# A helical minibinder against a YCII-related protein

The target is a bacterial YCII-related domain-containing protein, or possibly one domain of it. The site centres on an exposed helix, bordered by loops and a strand.

Target sequence: MRVMVIVKATADSEAGLMPAPDLVAAMGRFNEDLAAAGLLLAGEGVQPSSKGVRIAFDGPARSLAQGPFFPSEDLLAGFWLWQVKDLDEAVAWARRCPNPMPGPSVIEIRPLYEEADFA

Starting binder, 80 residues: SLREKAKELYDEVVREMEENNMPFLLKQLRSYFKPAGGDEILFGDDSGVTEEELQKAYDFLKIMYEAAREVKEAREAAAQ

The two are predicted to dock like this:
């Protein structure tokens, strides 16, 4: 199964605070471990929502809202795509992740729809 | 010079990461040094990089080099 693994934003990441070099290196090592285990499909950091836009759909209407957006915990600061056997494997790997933020943070794991789900 | 030392270390760290297939560490390294024009920021004569900024970049390179060596050592230990 595939999962999206979301590093939730914090007030610090939304303010554009850059991670410390040791945290960058620790996350790099974790990513190399994921790749060596053969489960890493994709992974990217995401800029603060102040750099982003939302397009709201309402019938034929399309309206634009420029960031920043709130609250931070509903936003992402980064994500991965993993190929895992099951959700338990994804949770086990996520527990090994260094804290991706300088303070309290959340990783959210969401299974992707697969072709079998659209039968 | 610190600029020359940083360039030599950057080239060595890149080589280590490429030779040992560490694309994610390499991506992080390049993101640090390429956001404002890559090597020119740090190593070009007209970069405008201060001595303090250059020292921070050099310290980051040392940290990333150690990270690459740690990954290599862990892989070698796992291969026995």
């Amino acid at each position: 199964m595939r999962v999206m693994v979301i590093v939730k934003a914090t007030a610090d990441s939304e303010a554009g605070l850059m991670p410390a070099p040791d945290l960058v290196a620790a996350m790099g090592r974790f990513n190399e471990d994921l790749a060596a285990a053969g489960l890493l499909l994709a992974g990217e950091g995401v800029q603060p929502s102040s750099k982003g836009v939302r397009i709201a759909f309402d019938g034929p209407a399309r309206s634009l809202a420029q960031g920043p957006f709130f609250p931070s915990e509903d936003l992402l600061a980064g994500f991965w795509l993993w190929q895992v056997k099951d959700l338990d494997e994804a949770v086990a790997w996520a527990r090994r992740c260094p804290n991706p933020m300088p303070g309290p943070s959340v990783i959210e794991i969401r299974p992707l729809y697969e072709e079998a789900d659209f039968a | 010079s610190l600029r020359e030392k940083a360039k030599e270390l950057y080239d060595e760290v890149v080589r280590e990461m490429e030779e040992n297939n560490m694309p994610f560490l390499l991506k992080q390294l390049r993101s640090y040094f390429k956001p404002a024009g890559g090597d020119e920021i740090l190593f070009g004569d007209d970069s405008g990089v201060t001595e303090e900024e250059l020292q921070k970049a050099y310290d980051f390179l040392k940290i990333m080099y150690e990270a690459a060596r740690e990954v290599k050592e862990a892989r070698e230990a796992a291969a026995q």

Binder helices 2 and 4 lie against the target helix, which offers a nonpolar patch at Pro21, Val24 and Ala25, then charged side chains at Arg29 and Glu32. Nothing here is measured in a lab: structures are predicted, and each effect is judged by how the model scores the interface. Mutations are always in the binder.

## Both ends of the target helix

Round 1 changes Phe24 to Tyr and Glu70 to Lys. Phe24 rests on target Asn31, Glu32, Ala35 and Leu40, while Glu70 forms a salt bridge with target Arg29. Predicted binding is improved, and this becomes the current lead. Tyr24 keeps much the same seat, and Lys70 lies against Arg29 despite their like charges. The contacts do not explain the gain.

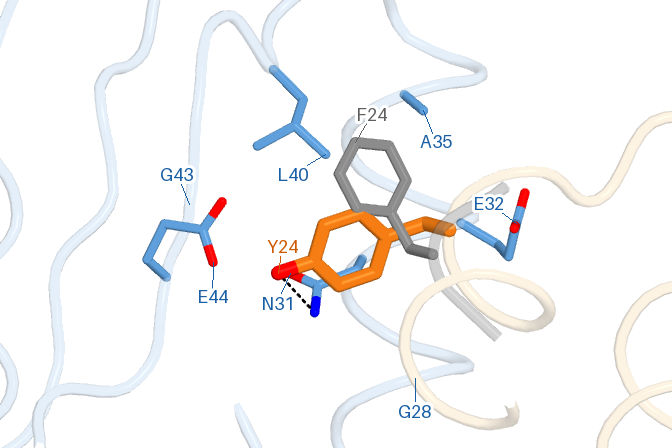
Phe24 to Tyr near target Asn31, Glu32 and Leu40, with the old side chain gray, the new orange and the target blue. Only one of the repeated predictions is pictured each time, with dashes for its possible hydrogen bonds; the description keeps to bonds found in a majority of the models.

Round 2 tries Tyr32 to His and Ile63 to Tyr. Tyr32 grazes target Pro21, and Ile63 sits against it. Computed binding drops sharply, and the model cannot place the binder with confidence. Crowding at Pro21 or loss of the original tyrosine could be responsible.

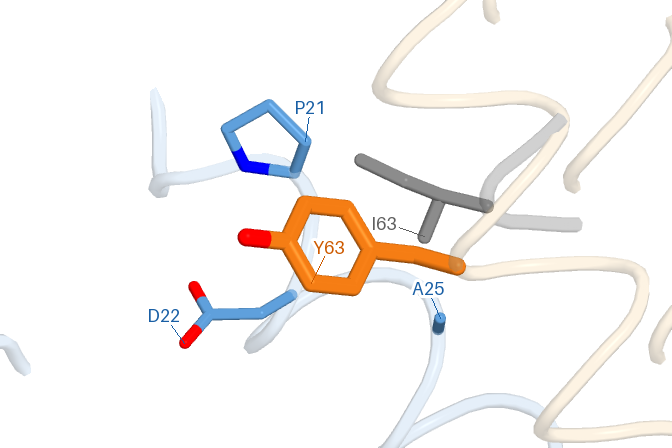
Ile63 to Tyr beside target Pro21, Asp22 and Ala25.

In round 3, Tyr24 to Ser removes the ring lying on target Asn31, Glu32 and Leu40, and Tyr32 to Phe removes a hydroxyl from the residue skimming target Pro21. The predicted effect is strongly negative. No reliable pose emerges, perhaps because serine cannot cover the same surface, though the hydroxyl may also matter.

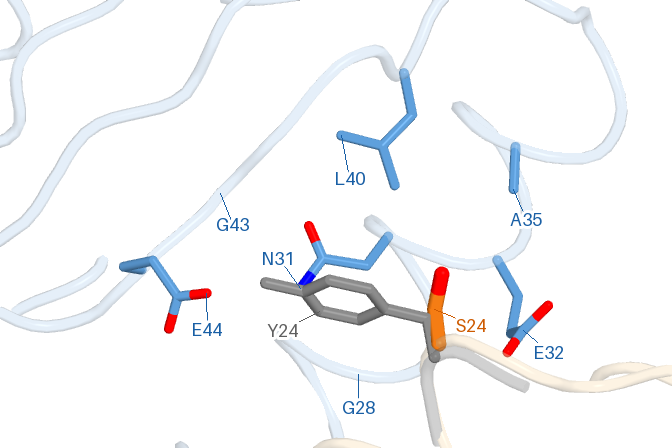
Tyr24 to Ser near target Asn31, Glu32, Ala35 and Leu40.

Round 4 combines Asn21 to Ser and Pro23 to Glu, both at the fringe of target Glu32, with Ile63 to Leu and Met64 to Trp, which face target Pro21 and Ala25 respectively. This is a far poorer predicted binder, and its placement is uncertain. Tryptophan may be too bulky, or the new glutamate may repel Glu32.

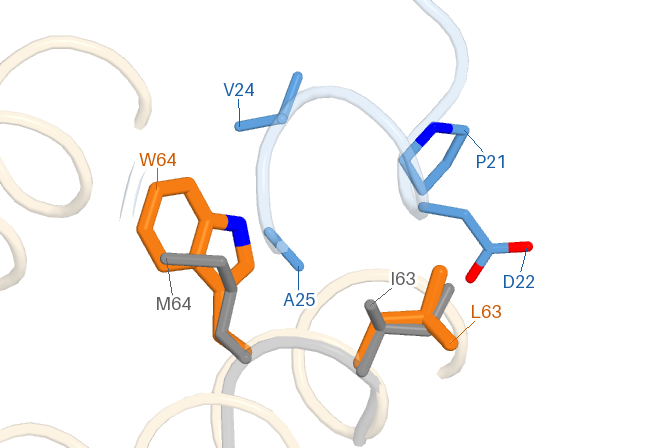
Ile63 to Leu and Met64 to Trp, overlaid on the earlier pose by target Pro21 and Ala25.

Round 5 pairs Pro35 to Met with Ile63 to Leu. Pro35 has no lasting target contact, while Ile63 touches target Pro21. Computed binding goes up, and both mutations are kept. Leu63 reaches target Pro21 and Asp22, and Met35 brushes target Met18. Binder Tyr32 now settles against target Met18 and Pro19, hydrogen bonding to the latter's backbone. Removing a helical proline may help helix 2 meet this loop, but neither mutation is tested alone.

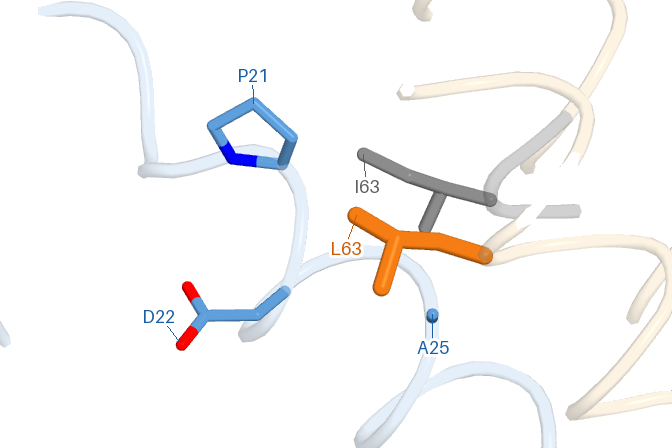
Ile63 to Leu beside target Pro21, Asp22 and Ala25.

Round 6 reverts Tyr24 to Phe, by target Asn31 and Leu40, and Lys70 to Glu, by target Arg29. It adds Glu18 to Lys and Ala57 to Val, both off the interface. The variant is inferior to the current lead by the score. The salt bridge to Arg29 returns, but binder Tyr32 lets go of target Pro19, which may outweigh it.

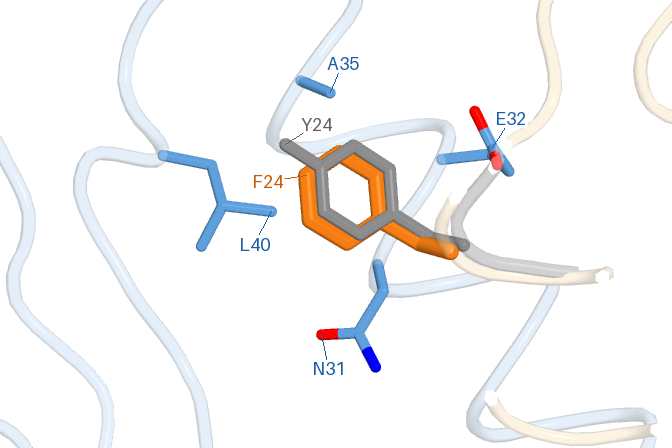
Tyr24 to Phe among target Asn31, Glu32, Ala35 and Leu40.

## The target's Met18 loop and nonpolar patch

Round 7 makes Met35 to Phe and Ala36 to Ile, where both old residues just reach target Met18. Predicted binding is essentially unchanged, so the current lead stays. Phe35 leans on Met18, Ile36 makes no stable contact, and binder Tyr32 loses target Pro19. Gain and loss may cancel.

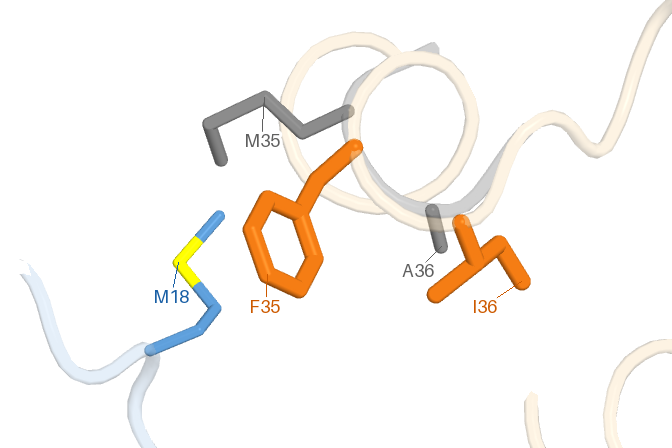
Met35 to Phe and Ala36 to Ile next to target Met18.

Round 8 takes Ala36 to Met, at the edge of target Met18, and Phe60 to Met, replacing a ring that spans target Pro21 and Val24. Computed binding goes down. Met36 engages Met18, but Met60 holds only Pro21, suggesting that a flexible chain covers this patch less well than a flat ring.

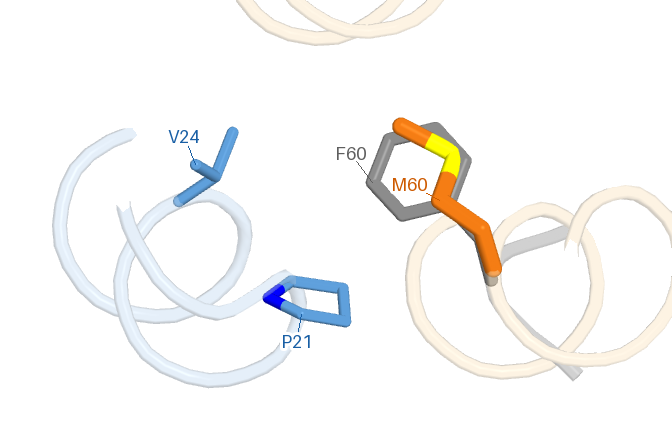
Phe60 to Met by target Pro21 and Val24.

## Helix 4 and target Glu32

Round 9 introduces Met64 to Ile and Arg75 to Ala. Met64 covers target Ala25, and Arg75 pairs with target Glu32. Predicted binding is greatly reduced. The shorter, branched Ile64 hardly reaches Ala25, the salt bridge is gone, and binder Tyr32 loses its hydrogen bond to the loop. Any of these could contribute.

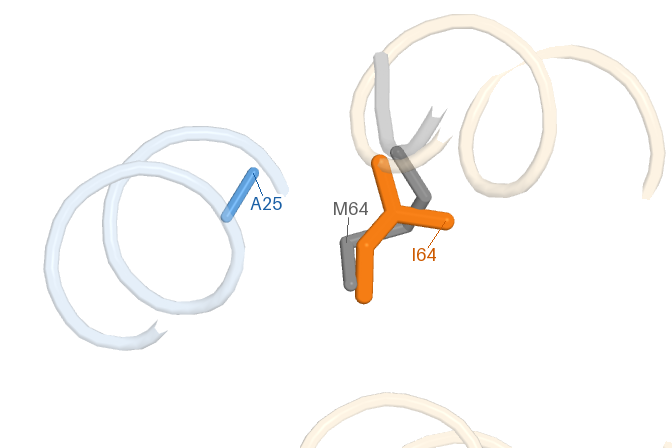
Met64 to Ile opposite target Ala25.

Round 10 revisits Met35 to Phe, beside target Met18, with Arg75 to Tyr at the salt bridge to target Glu32. By the score, the result is far inferior. Phe35 again meets Met18, while Tyr75 touches target Ala36 and hydrogen bonds to the Glu32 backbone. Since Phe35 is tolerated in round 7, the missing charge pair is the likelier cause.

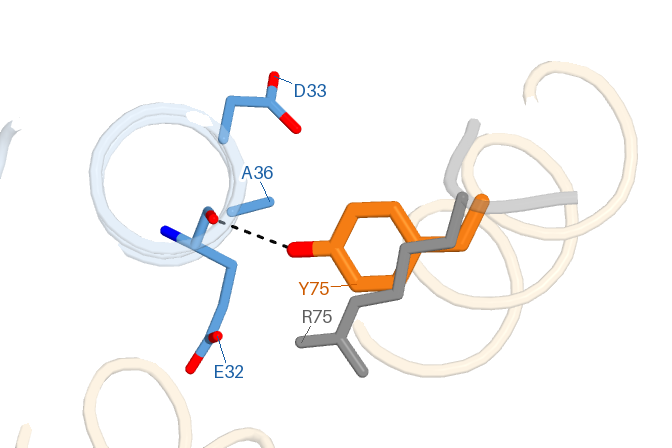
Arg75 to Tyr near target Glu32, Asp33 and Ala36.

Round 11 brings Gln28 to Ser, Gly38 to Tyr, Ser47 to Glu and Val71 to Ile. Gln28 lies on target Gly28 and Val71 on target Arg29 and Glu32, while the other two have no regular partner. The predicted effect is positive, and all four enter the current lead. Ile71 keeps valine's partners, and Ser28 only skims target Val24 and Gly28. Binder Met35 gains target Pro19, although binder Tyr32 loses its hydrogen bond there. A smaller residue at 28 and a larger one at 71 may seat the helices better, but the credit cannot be divided.

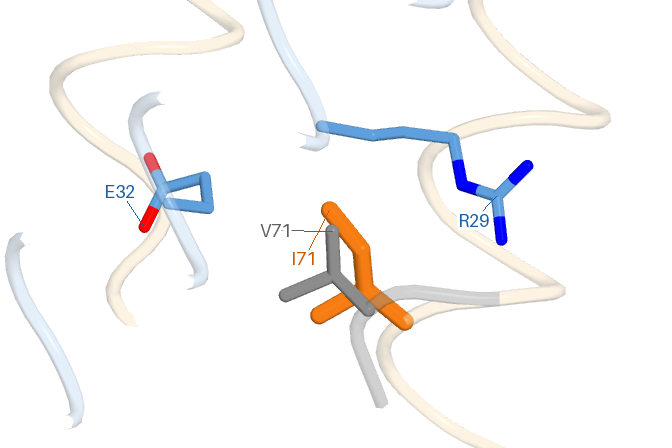
Val71 to Ile against target Arg29 and Glu32.

## Helix 2, the target strand and their surroundings

Round 12 tests Lys27 to Arg and Tyr32 to Lys. Lys27 hydrogen bonds to the backbone of target Gly43 and pairs with target Glu44. Tyr32 by now covers target Met18, Pro19 and Val24. Computed binding falls steeply, leaving no dependable pose. Lysine probably substitutes poorly for a ring on nonpolar surface, and arginine, though still positive, may not fit the strand.

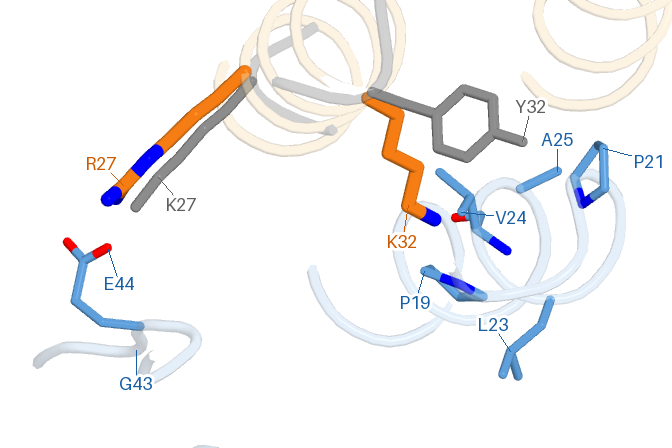
Tyr32 to Lys and Lys27 to Arg, overlaid on the earlier pose by target Pro19, Val24, Gly43 and Glu44.

Round 13 makes Pro23 to His, Lys27 to Ile, Ala36 to Asp and Phe60 to Leu. Pro23 and Ala36 lightly touch target Glu32 and Met18 respectively, Lys27 holds the strand, and Phe60 covers target Pro21 and Val24. The predicted effect is heavily negative. The model finds no convincing arrangement, plausibly because the strand anchor and an aromatic contact go together.

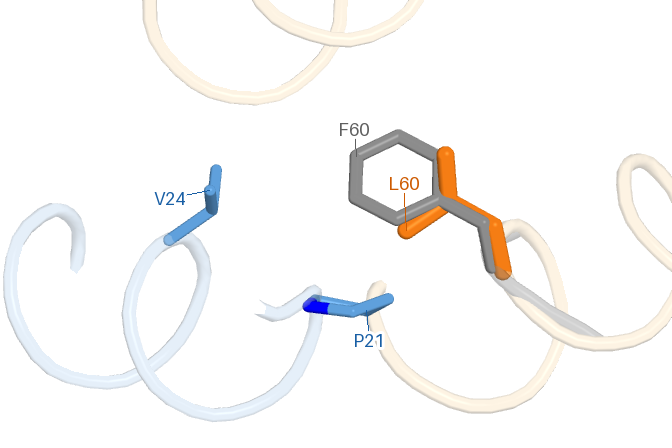
Phe60 to Leu by target Pro21 and Val24.

Round 14 moves to helix 1 with Val13 to Ile and Met17 to Ala, neither in regular contact with the target. Predicted binding is about the same, and neither is kept. Both positions stay off the interface, which probably explains the indifference. Elsewhere, binder Leu63 gains target Asp22 as binder Met35 loses target Pro19.

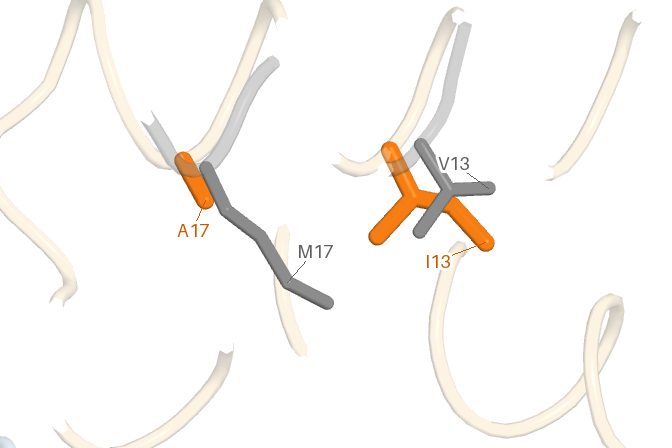
Val13 to Ile and Met17 to Ala, with no target residue near enough to draw.

Round 15 combines Lys27 to Leu, at target Gly43 and Glu44, with Phe60 to Tyr, at target Pro21 and Val24. The variant is a much poorer predicted binder. Leu27 loses the strand and Tyr60 keeps only Pro21, which binder Tyr32 now also touches. Leucine cannot make lysine's polar bonds, a likely cost, and the added hydroxyl may suit the nonpolar patch badly.

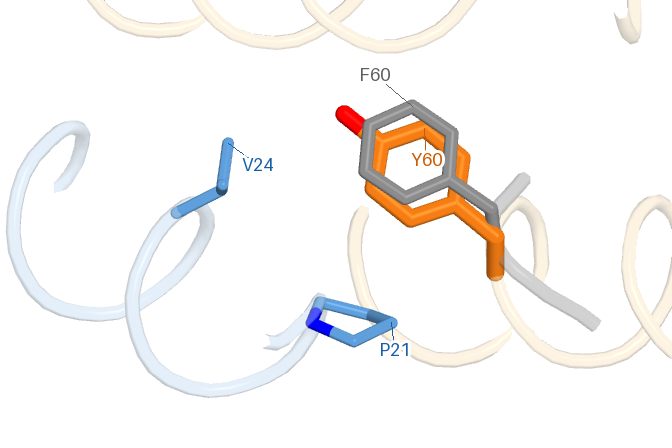
Phe60 to Tyr by target Pro21 and Val24.

## Around target Arg29

Round 16 changes Ala67 to Pro and Ile71 to Phe. Both old residues rest on target Arg29, and Ile71 also on target Glu32. Predicted binding is reduced. Phe71 extends to target Ala36 and binder Leu25 picks up Arg29, but Pro67 makes only glancing contact, binder Lys70 leaves Arg29, and binder Arg75 loses its salt bridge. Proline or the larger ring may displace helix 4.

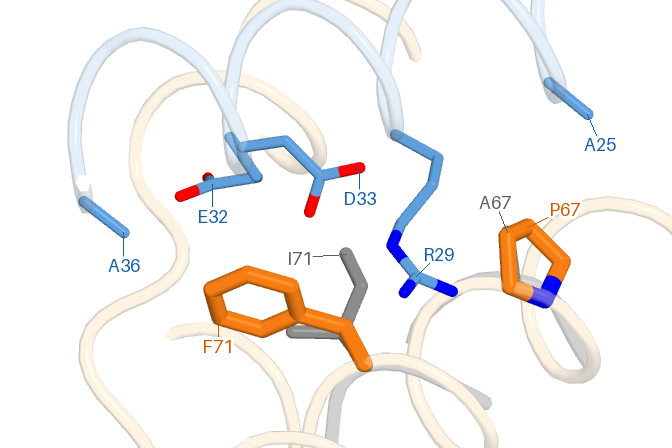
Ala67 to Pro and Ile71 to Phe along target Ala25, Arg29, Glu32 and Ala36.

Round 17 couples Tyr32 to Lys, at target Met18, Pro19 and Val24, with Ile71 to Met, at target Arg29 and Glu32. Computed binding goes far down, and the pose becomes uncertain. The parallel with round 12 points toward the loss of Tyr32.

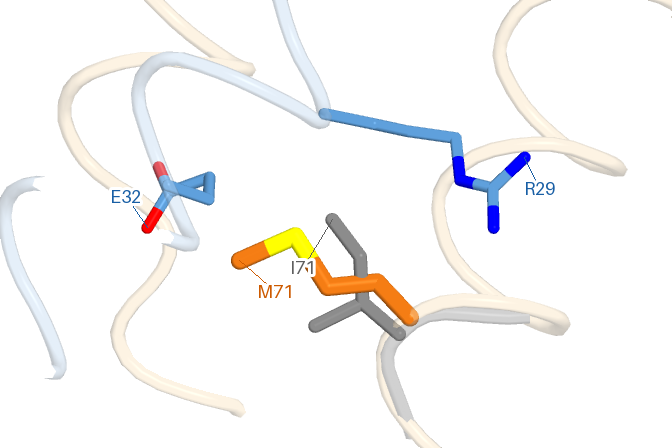
Ile71 to Met, overlaid on the earlier pose by target Arg29 and Glu32.

Round 18 pairs Met64 to Phe, over target Ala25, with Ile71 to Met, again at target Arg29 and Glu32. This design is inferior by the score. Met71 keeps the same partners, and Phe64 reaches target Val24 as binder Phe60 loses it, so the rings may compete for space. Binder Met35 and Lys70 also lose packing. The milder decline supports Lys32 as the main problem in round 17.

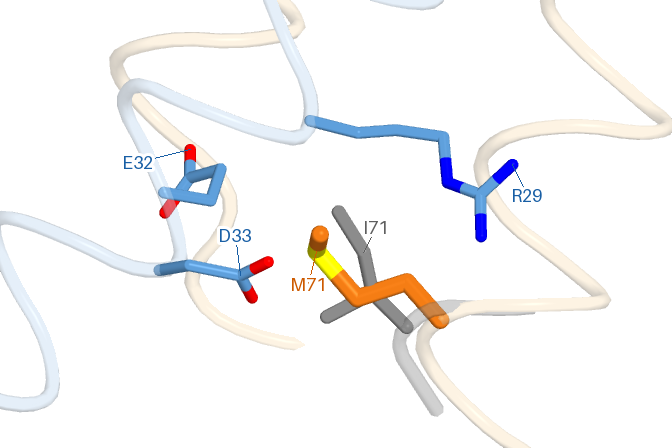
Ile71 to Met near target Arg29, Glu32 and Asp33.

## The whole interface

The best design is that of round 11, a far better predicted binder than the start, with a confidently modelled interface. It carries the new residues Tyr24, Ser28, Met35, Tyr38, Glu47, Leu63, Lys70 and Ile71.

Final sequence: SLREKAKELYDEVVREMEENNMPYLLKSLRSYFKMAGYDEILFGDDEGVTEEELQKAYDFLKLMYEAARKIKEAREAAAQ

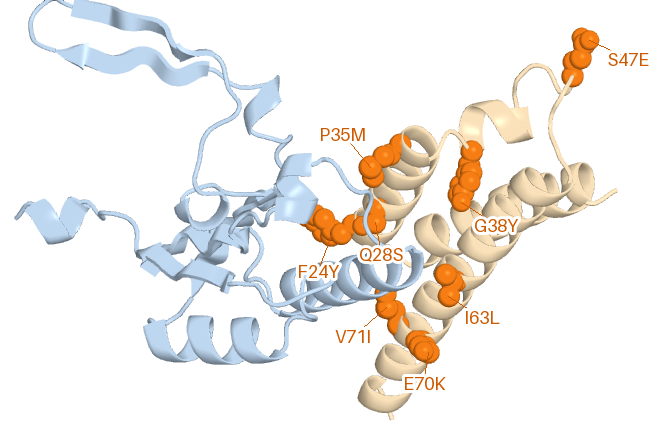
The final complex, with the target pale blue, the binder pale orange and side chains that differ from the start as orange spheres.

The predictions favor broad packing along the target helix, held by charged anchors, though every inference rests on grouped mutations. They favor an aromatic ring at binder position 24 against target Asn31 and Leu40, and Tyr32 with a nonpolar residue at 35 on the target's Met18 loop. Binder Phe60, Leu63 and Met64 suit the nonpolar patch, while Ala67 and Ile71 suit target Arg29. The favored anchors are binder Lys27 at target Gly43 and Glu44, and binder Arg75 at target Glu32, which binder Met22 and Leu25 also enclose. A salt bridge to target Arg29 appears dispensable.

The predictions argue against replacing binder Tyr32, Phe60 or either anchor, and against rings or branching at 64, a ring at 63 or 71, and proline at 67. They generally favor keeping these established contacts over trading them for new ones at the rim.